# Designing a nanobody against a YCII-related domain

The target is a YCII-related domain-containing protein from Mucilaginibacter.

Target sequence: MTKYIILVREPDGRADRPTEEQQSTHRANWNKWFEKHGPTGNFLGGSALSLNGKIIKGPDAEVIDGIHKVGAEIVGGYLLIQAENMDKAVEMAREIPVFEVDGYLEVRELQVTG

Starting nanobody, numbered sequentially along the chain: QVQLQESGGGLVQPGGSLRLSCAASGRTSDNYIDGWFRQAPGKGREFVASILWSGGRIDYTDSVKGRFTISRDNAKNTMYLQMNNLKPEDTATYYCARGYPFFYGRLDSDYNHWGQGTQVTVSS

Predicted complex (target, then binder):
Amino acid sequence: MTKYIILVREPDGRADRPTEEQQSTHRANWNKWFEKHGPTGNFLGGSALSLNGKIIKGPDAEVIDGIHKVGAEIVGGYLLIQAENMDKAVEMAREIPVFEVDGYLEVRELQVTG
Amino acid sequence: QVQLQESGGGLVQPGGSLRLSCAASGRTSDNYIDGWFRQAPGKGREFVASILWSGGRIDYTDSVKGRFTISRDNAKNTMYLQMNNLKPEDTATYYCARGYPFFYGRLDSDYNHWGQGTQVTVSS
Repeated sequence: MTKYIILVREPDGRADRPTEEQQSTHRANWNKWFEKHGPTGNFLGGSALSLNGKIIKGPDAEVIDGIHKVGAEIVGGYLLIQAENMDKAVEMAREIPVFEVDGYLEVRELQVTG
Repeated sequence: QVQLQESGGGLVQPGGSLRLSCAASGRTSDNYIDGWFRQAPGKGREFVASILWSGGRIDYTDSVKGRFTISRDNAKNTMYLQMNNLKPEDTATYYCARGYPFFYGRLDSDYNHWGQGTQVTVSS
């Protein structure tokens, strides 16, 4: 089994606020994914991320308030999974309900395989 | 496959205490979040408290901070809610819930298994 990180990338500051129904539906769709993959042991952990963060960079380790953005895009969450290979990891990731919120996923293999 | 059963509810005077229990049975993942919610008549279900499987991250709604304590006994697969200094506004049906700890755990849609509820009545 090989380990992968799934980065959930999504727009920040979208003009549209989701309705309560849209929020509830989105959470329920995530819950279906966890009900399917949690019992298999192939979901290793993860979390949605808040907008509260710091950036540390440069040779003096300067601390800058805020999170990294590319235009309006942020990393909104991450998942760690295991799968036989990249094709199987992608099969798991394709079921994540990110597209209903204009998001996308980046699936990366971990270099360290403990 | 997880079944949750609450116990410990009852009638208590203002200022009193109760301890709720939530026993889990059946197959579960090793990585979960447990929560307590309550629903007063004519109101929506509201978040009370949550705890990770490890006993780590504990969260409370503001109106119960300092009065309620959530805990767990992993050997018994049981979660508890110690409710002290009870007030009439704490009167509700209390539900325990279990989910996967991806979201913060404050919404009922963050949980996918629910108990049947236990009534807590604080008489004024």

All structures and binding changes here are computed predictions, not measurements.

## CDR3 along the target's helical surface

What does p.Gly55Asp/p.Tyr100Trp do to the starting nanobody?

It is predicted to boost binding, and this candidate becomes the baseline. The starting nanobody cannot be placed reliably on the target, whereas Trp100 in CDR3 now rests against target Phe34, Gly38 and Pro39. The larger indole ring plausibly covers this helical patch better than tyrosine. Asp55 in CDR2 makes no lasting contact, but the mutations arrive together, so neither earns sole credit.

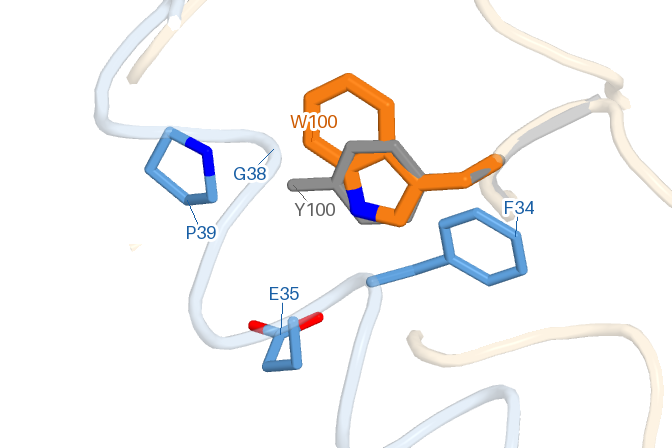
Binder p.Tyr100Trp, with the old side chain gray, the new one orange, and target Phe34, Glu35, Gly38 and Pro39 blue. In every panel, a dashed line is a polar contact in that particular model; the text goes by what most predictions agree on, which may be fewer bonds.

How does p.Ser29Tyr/p.Ser109Lys/p.Asn112Pro compare with that baseline?

The combination is expected to help and is carried forward. In CDR1, Tyr29 reaches target Pro39, where serine had no stable partner. Ser109 only grazed the helix, while the longer Lys109 lies against target Gln23 and Arg27. Pro112 gives up asparagine's hydrogen bonds to target Asn31 and Glu35 and leans on that Asn31 instead. Target Glu35 now meets binder His113 and hydrogen-bonds to Trp100, which may compensate, though binder Leu107 leaves target Gln23.

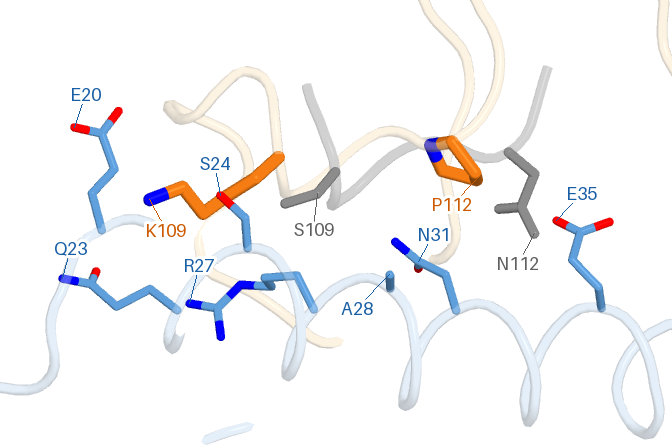
Binder p.Ser109Lys/p.Asn112Pro with target Gln23, Arg27, Asn31 and Glu35.

What follows from p.Tyr32Gln/p.Ser54Ala/p.Asp110Asn?

Binding is predicted to diminish sharply, with no reliable docking, so the baseline stays. Binder Asp110 had formed a salt bridge with target Arg27, while Tyr32 and Ser54 had no persistent contacts. Asparagine removes the charge, but with simultaneous mutations this does not show that the charge is needed.

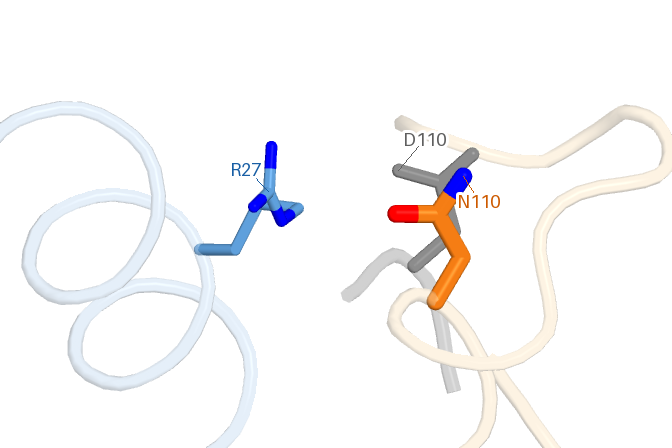
Binder p.Asp110Asn beside target Arg27.

## CDR3 where helix meets strand

Does p.Trp100His/p.Phe102His/p.Phe103Trp/p.Lys109Leu help or hurt?

It is expected to hurt badly and is set aside, having no dependable placement. In the baseline, Phe102 nestles among target Trp30, Phe34, Gly46, Ser47, Ala48 and Leu79, its backbone hydrogen-bonded to that of Ala48. Binder Phe103 lies against target Arg27, Trp30 and Ala48. Smaller, more polar histidines at 100 and 102 probably cover these largely nonpolar surfaces poorly, although the bulkier Trp103 or the loss of Lys109 could also matter.

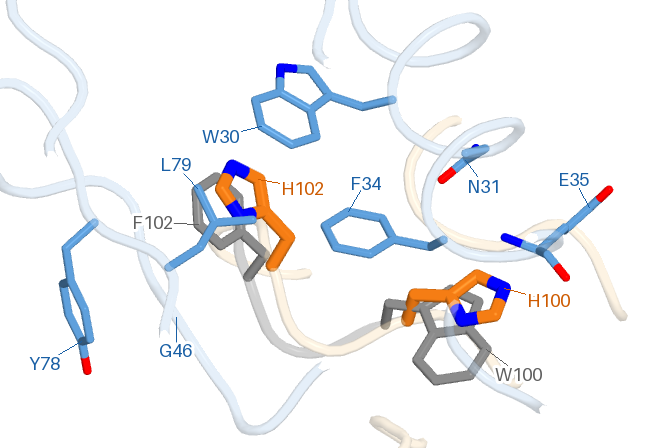
Binder p.Trp100His/p.Phe102His with target Trp30, Phe34, Glu35 and Leu79.

How does the nanobody fare with p.Phe102Asp/p.Phe103Arg/p.Lys109Arg?

This candidate is predicted to diminish binding greatly and is dropped. No convincing complex forms. Arg109 keeps lysine's charge, but the other mutations put charges where phenyl rings met target Trp30 and Ala48. Burying a charge means stripping away its water, a likely cost here.

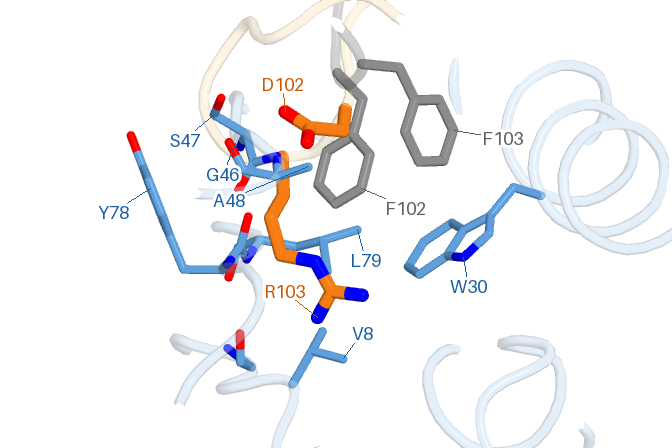
Binder p.Phe102Asp/p.Phe103Arg laid onto the baseline's pose, with target Trp30, Ala48 and Leu79.

What is the effect of p.Phe102Pro/p.Phe103Tyr/p.Asp110Arg?

These mutations are expected to hurt severely, leaving the docking uncertain and the baseline unchanged. Proline at 102 removes the aromatic ring and the backbone NH, which could disturb pairing with target Ala48. Tyr103 adds a hydroxyl to a ring that touched target Trp30, and Arg110 replaces the partner of target Arg27 with a like charge. Any of these could contribute.

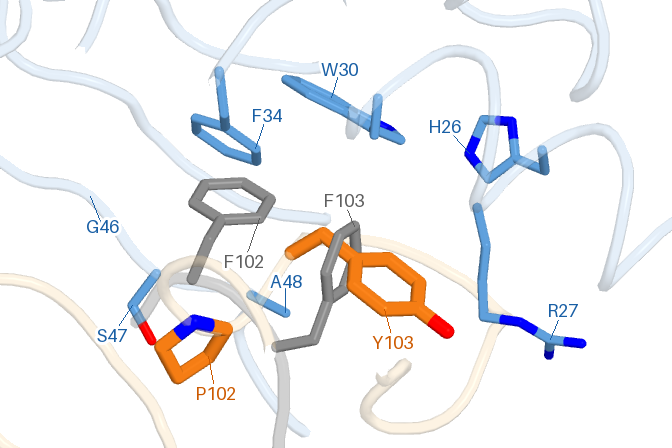
Binder p.Phe102Pro/p.Phe103Tyr with target Arg27, Trp30, Phe34 and Ala48.

## CDR1 and the length of CDR3

Where does p.Arg57Ser/p.Pro101Ala/p.Tyr111Ala/p.Pro112Asn lead?

It is predicted to diminish binding steeply and is not kept, as no trustworthy pose emerges. Binder Arg57 and Tyr111 had no stable contacts, Pro101 just brushed target Gly46, and Pro112 touched target Asn31. Such light contacts do not explain the loss, though altered loop shape might.

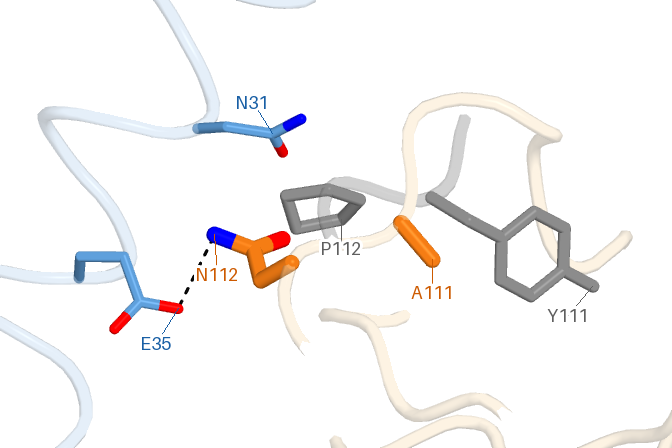
Binder p.Tyr111Ala/p.Pro112Asn with target Asn31 and Glu35.

What happens with p.Tyr29Leu/p.Trp100Lys/p.Lys109Leu?

The set is expected to hurt greatly, so the baseline holds. The nanobody loses its defined position, along with the rings at 29 and 100 that met target Pro39. Lys100 could in principle pair with target Glu35, but lacks tryptophan's broad face. Leu109 also changes the side chain that lay along target Gln23 and Arg27, so the cause remains open.

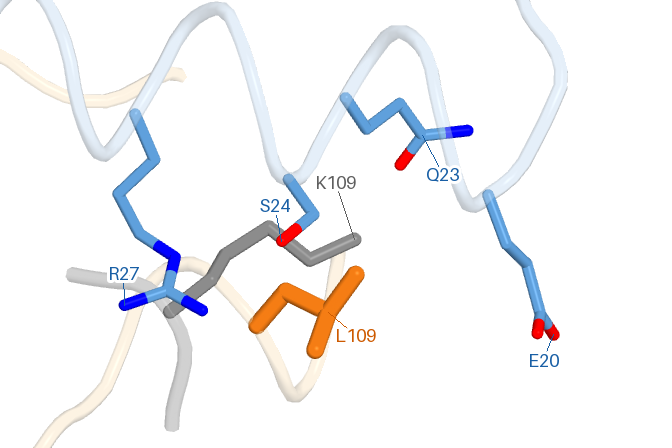
Binder p.Lys109Leu with target Glu20, Gln23, Ser24 and Arg27.

How does p.Tyr29Gln/p.Asn31Met/p.Phe102Val affect the interface?

Binding is predicted to diminish markedly, and the candidate, with no clear binding mode, is discarded. Valine is nonpolar but probably too short to span target Trp30, Phe34 and Leu79 as Phe102 did. The binder also loses Tyr29's ring beside target Pro39, while its own Asn31 had no regular contact to lose.

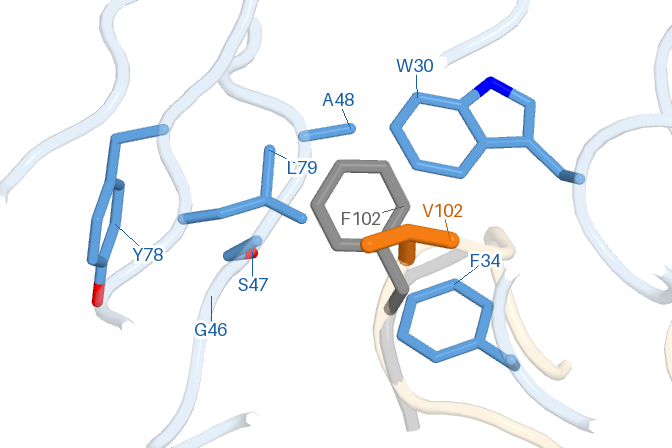
Binder p.Phe102Val with target Trp30, Phe34, Ala48 and Leu79.

What comes of p.Asn31Phe/p.Pro112Asn?

The pair is expected to hurt considerably and is left behind, its placement unresolved. Binder position 31, previously without a steady partner, gains a bulky ring, and 112 loses the proline that touched target Asn31. Proline may help hold CDR3 in shape, yet the first candidate docked with Asn112, so asparagine does not always prevent docking.

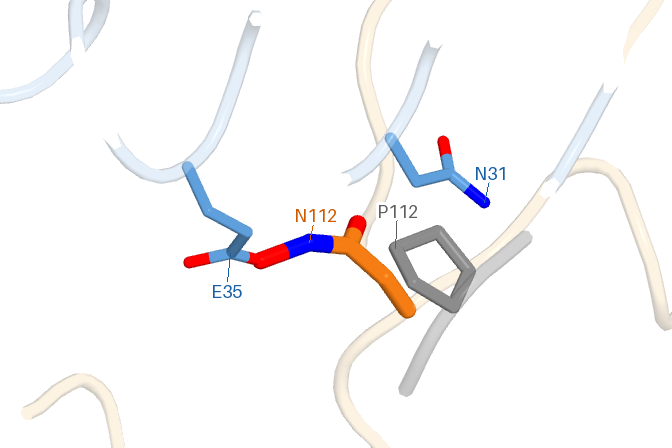
Binder p.Pro112Asn beside target Asn31 and Glu35.

What follows from p.Asn31Gln/p.Tyr32Gln/p.Pro101Ala/p.Asp110Asn?

This candidate is predicted to boost binding greatly and becomes the baseline. Binder Gln31, a methylene longer than asparagine, now reaches target Phe43. Gln32 still has no lasting contact, and Ala101 skims target Gly46 as proline did. Asn110 replaces the salt bridge to target Arg27 with a hydrogen bond, and binder Lys109 loses touch with target Gln23.

The new Phe43 contact is a plausible contributor, though it is not isolated. Gln32, Ala101 and Asn110 all appeared in earlier losing candidates, which shows that a poor combination does not condemn each of its members.

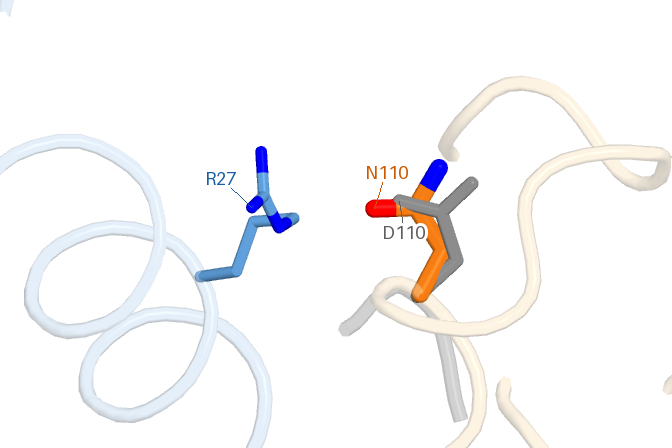
Binder p.Asp110Asn beside target Arg27.

## The pocket by target Trp30 and its surroundings

How does p.Tyr29Phe/p.Phe102Asp/p.Leu107Gly/p.Asn110Leu compare with the new baseline?

It is expected to hurt badly, yields no credible complex and is dropped. Asp102 again brings a carboxylate to the nonpolar pocket of target Trp30, Phe34 and Leu79, and the Leu110 side chain cannot hydrogen-bond to target Arg27. These seem likelier causes than Phe29, which keeps a ring, or Gly107, which replaces a leucine with no steady contact.

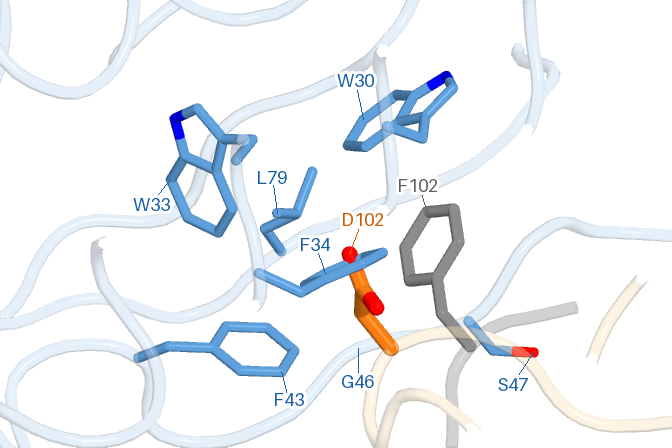
Binder p.Phe102Asp laid onto the baseline's pose, with target Trp30, Phe34, Phe43 and Leu79.

What does p.Tyr29Ser/p.Phe102Leu/p.Leu107Ser do?

It is predicted to diminish binding substantially and is not kept, although it still docks. Leu102 retains target Trp30, Phe34, Gly46 and Ser47 but loses Leu79 and Ala48, including the backbone hydrogen bond. This suggests that leucine fills the pocket less fully than a flat ring. Ser29 merely grazes target Gly38, leaving Pro39 to the binder's own Arg27, and position 107 remains without a steady partner.

Elsewhere, binder Phe103 trades target Ala48 for Phe34, and Asn110 loses its hydrogen bond to target Arg27. A new salt bridge from binder Lys109 to target Glu20 evidently does not offset the losses.

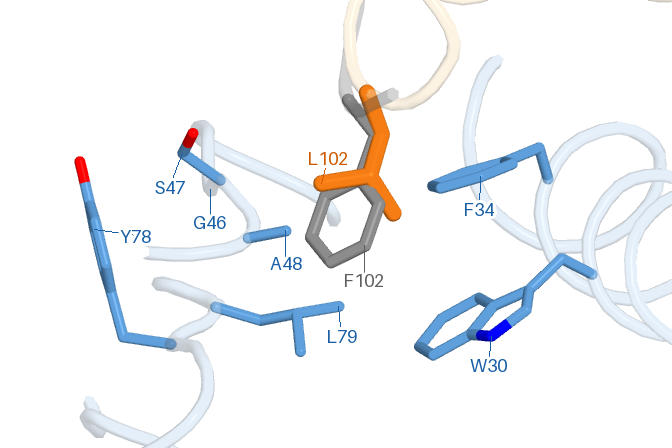
Binder p.Phe102Leu with target Trp30, Phe34, Ala48 and Leu79.

Does p.Ala101Ser/p.Phe102Leu/p.Pro112Ala help or hurt?

The combination is expected to hurt severely, and the baseline stands. Leucine again replaces the pocket ring, this time with no settled pose. Ser101 adds polarity near target Gly46, and Ala112 frees the backbone beside target Asn31, possibly compounding a poorer fit at 102.

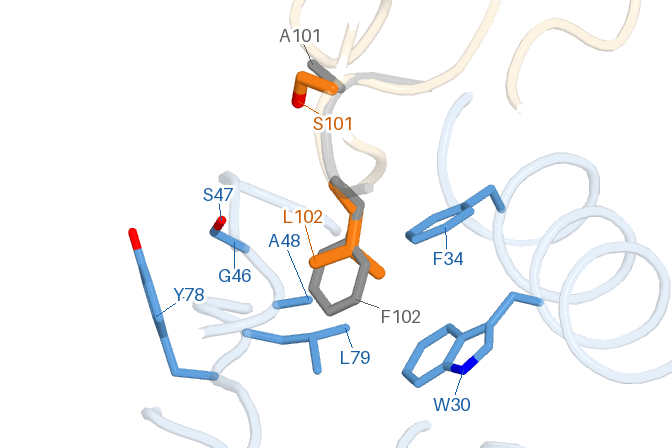
Binder p.Ala101Ser/p.Phe102Leu with target Trp30, Phe34, Gly46 and Ala48.

What is the effect of p.Tyr29Met/p.Phe102Arg?

Binding is predicted to diminish sharply, and the candidate is set aside without a reliable fit. Arginine has a flat end group, but its charge probably suits target Trp30, Phe34 and Leu79 poorly. Met29 also removes the ring against target Pro39, so the effects cannot be separated.

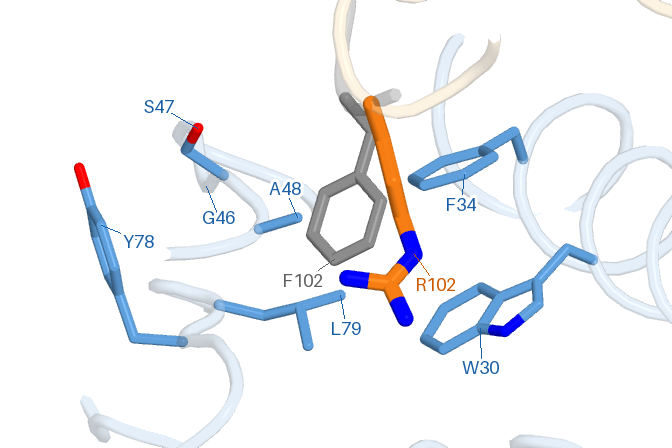
Binder p.Phe102Arg with target Trp30, Phe34, Tyr78 and Leu79.

How does the nanobody fare with p.Tyr29Trp/p.Phe102Leu/p.Asn110Tyr?

These mutations are expected to hurt greatly and are not adopted. The docking becomes uncertain. Larger rings replace the binder residues that met target Pro39 and Arg27 and may crowd those sites. Leu102 has now fared poorly with differing companions, strengthening the inference that the pocket prefers an aromatic ring.

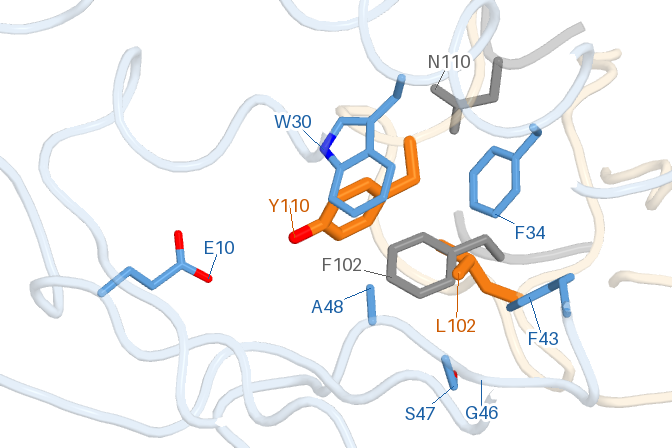
Binder p.Phe102Leu/p.Asn110Tyr with target Trp30, Phe34, Phe43 and Ala48.

Where does p.Gln31Tyr/p.Phe103Val/p.Asn110Tyr/p.Pro112Asn lead?

It is predicted to diminish binding heavily, so the baseline remains. Each mutation alters a contact: Gln31 with target Phe43, Phe103 with target Trp30 and Ala48, Asn110 with target Arg27, and Pro112 with target Asn31. No well-defined complex survives, suggesting that Trp100 and Phe102 need support from the surrounding residues.

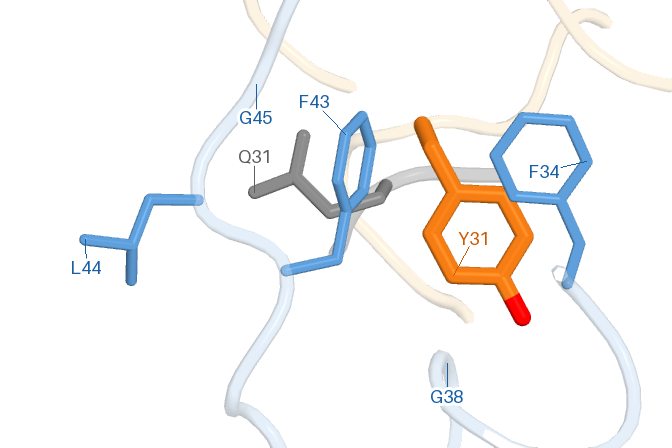
Binder p.Gln31Tyr with target Phe34, Gly38, Phe43 and Leu44.

What happens with p.Tyr29Phe/p.Phe102Tyr?

Predicted binding is essentially unchanged, and the baseline is retained. Phe29 still rests on target Pro39, so the hydroxyl at 29 appears dispensable. Tyr102 reproduces phenylalanine's pocket contacts, including target Leu79 and the backbone hydrogen bond with target Ala48. Keeping a six-membered aromatic ring at each site probably preserves the fit.

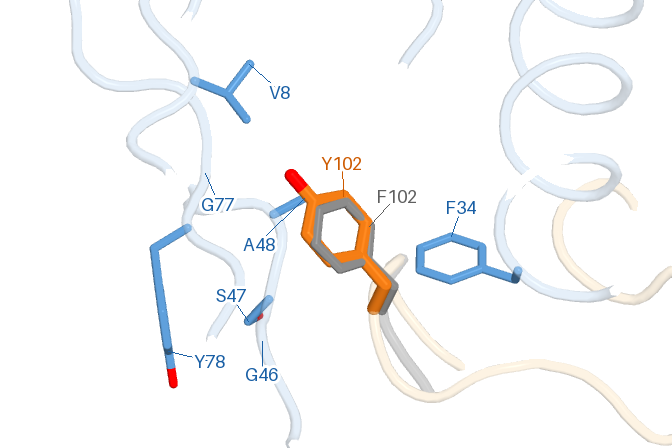
Binder p.Phe102Tyr with target Phe34, Gly46, Ser47 and Ala48.

## The whole interface

The best design is the candidate made by p.Asn31Gln/p.Tyr32Gln/p.Pro101Ala/p.Asp110Asn, which also inherits p.Gly55Asp/p.Tyr100Trp and p.Ser29Tyr/p.Ser109Lys/p.Asn112Pro. It has a confidently modelled interface and is predicted to bind far better than the start.

Final sequence: QVQLQESGGGLVQPGGSLRLSCAASGRTYDQQIDGWFRQAPGKGREFVASILWSDGRIDYTDSVKGRFTISRDNAKNTMYLQMNNLKPEDTATYYCARGWAFFYGRLDKNYPHWGQGTQVTVSS

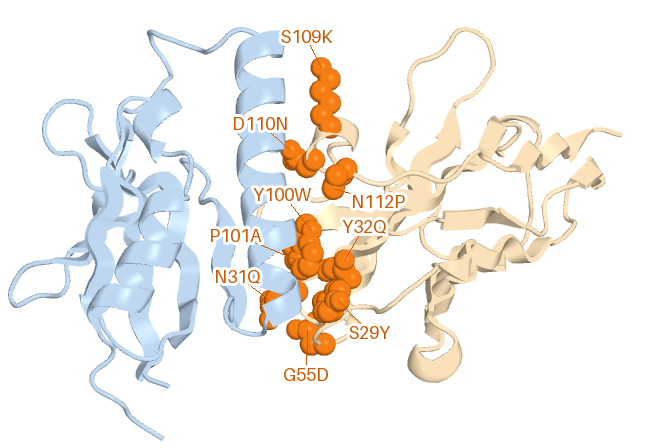
The final complex, with the target pale blue, the binder pale orange and side chains that differ from the start as orange spheres.

The predictions favor an aromatic core in CDR3. Phenylalanine or tyrosine at 102 fills the pocket lined by target Trp30, Phe34 and Leu79 while pairing its backbone with Ala48. Alongside it, Phe103 covers target Trp30 and Ala48, and Trp100 spans target Phe34, Gly38 and Pro39 and hydrogen-bonds to Glu35.

Around that core, they favor tyrosine or phenylalanine at 29 against target Pro39, Gln31 against target Phe43, Pro112 against target Asn31, and His113 hydrogen-bonded to target Glu35. Position 110 suits a polar partner for target Arg27, and neutral asparagine suffices.

They disfavor charged or aliphatic residues, histidine or proline at 102, and combinations that replace Trp100, Phe103 or Pro112. Because every candidate carries several mutations, these preferences are inferences, with the strongest support for keeping a six-membered aromatic ring at 102.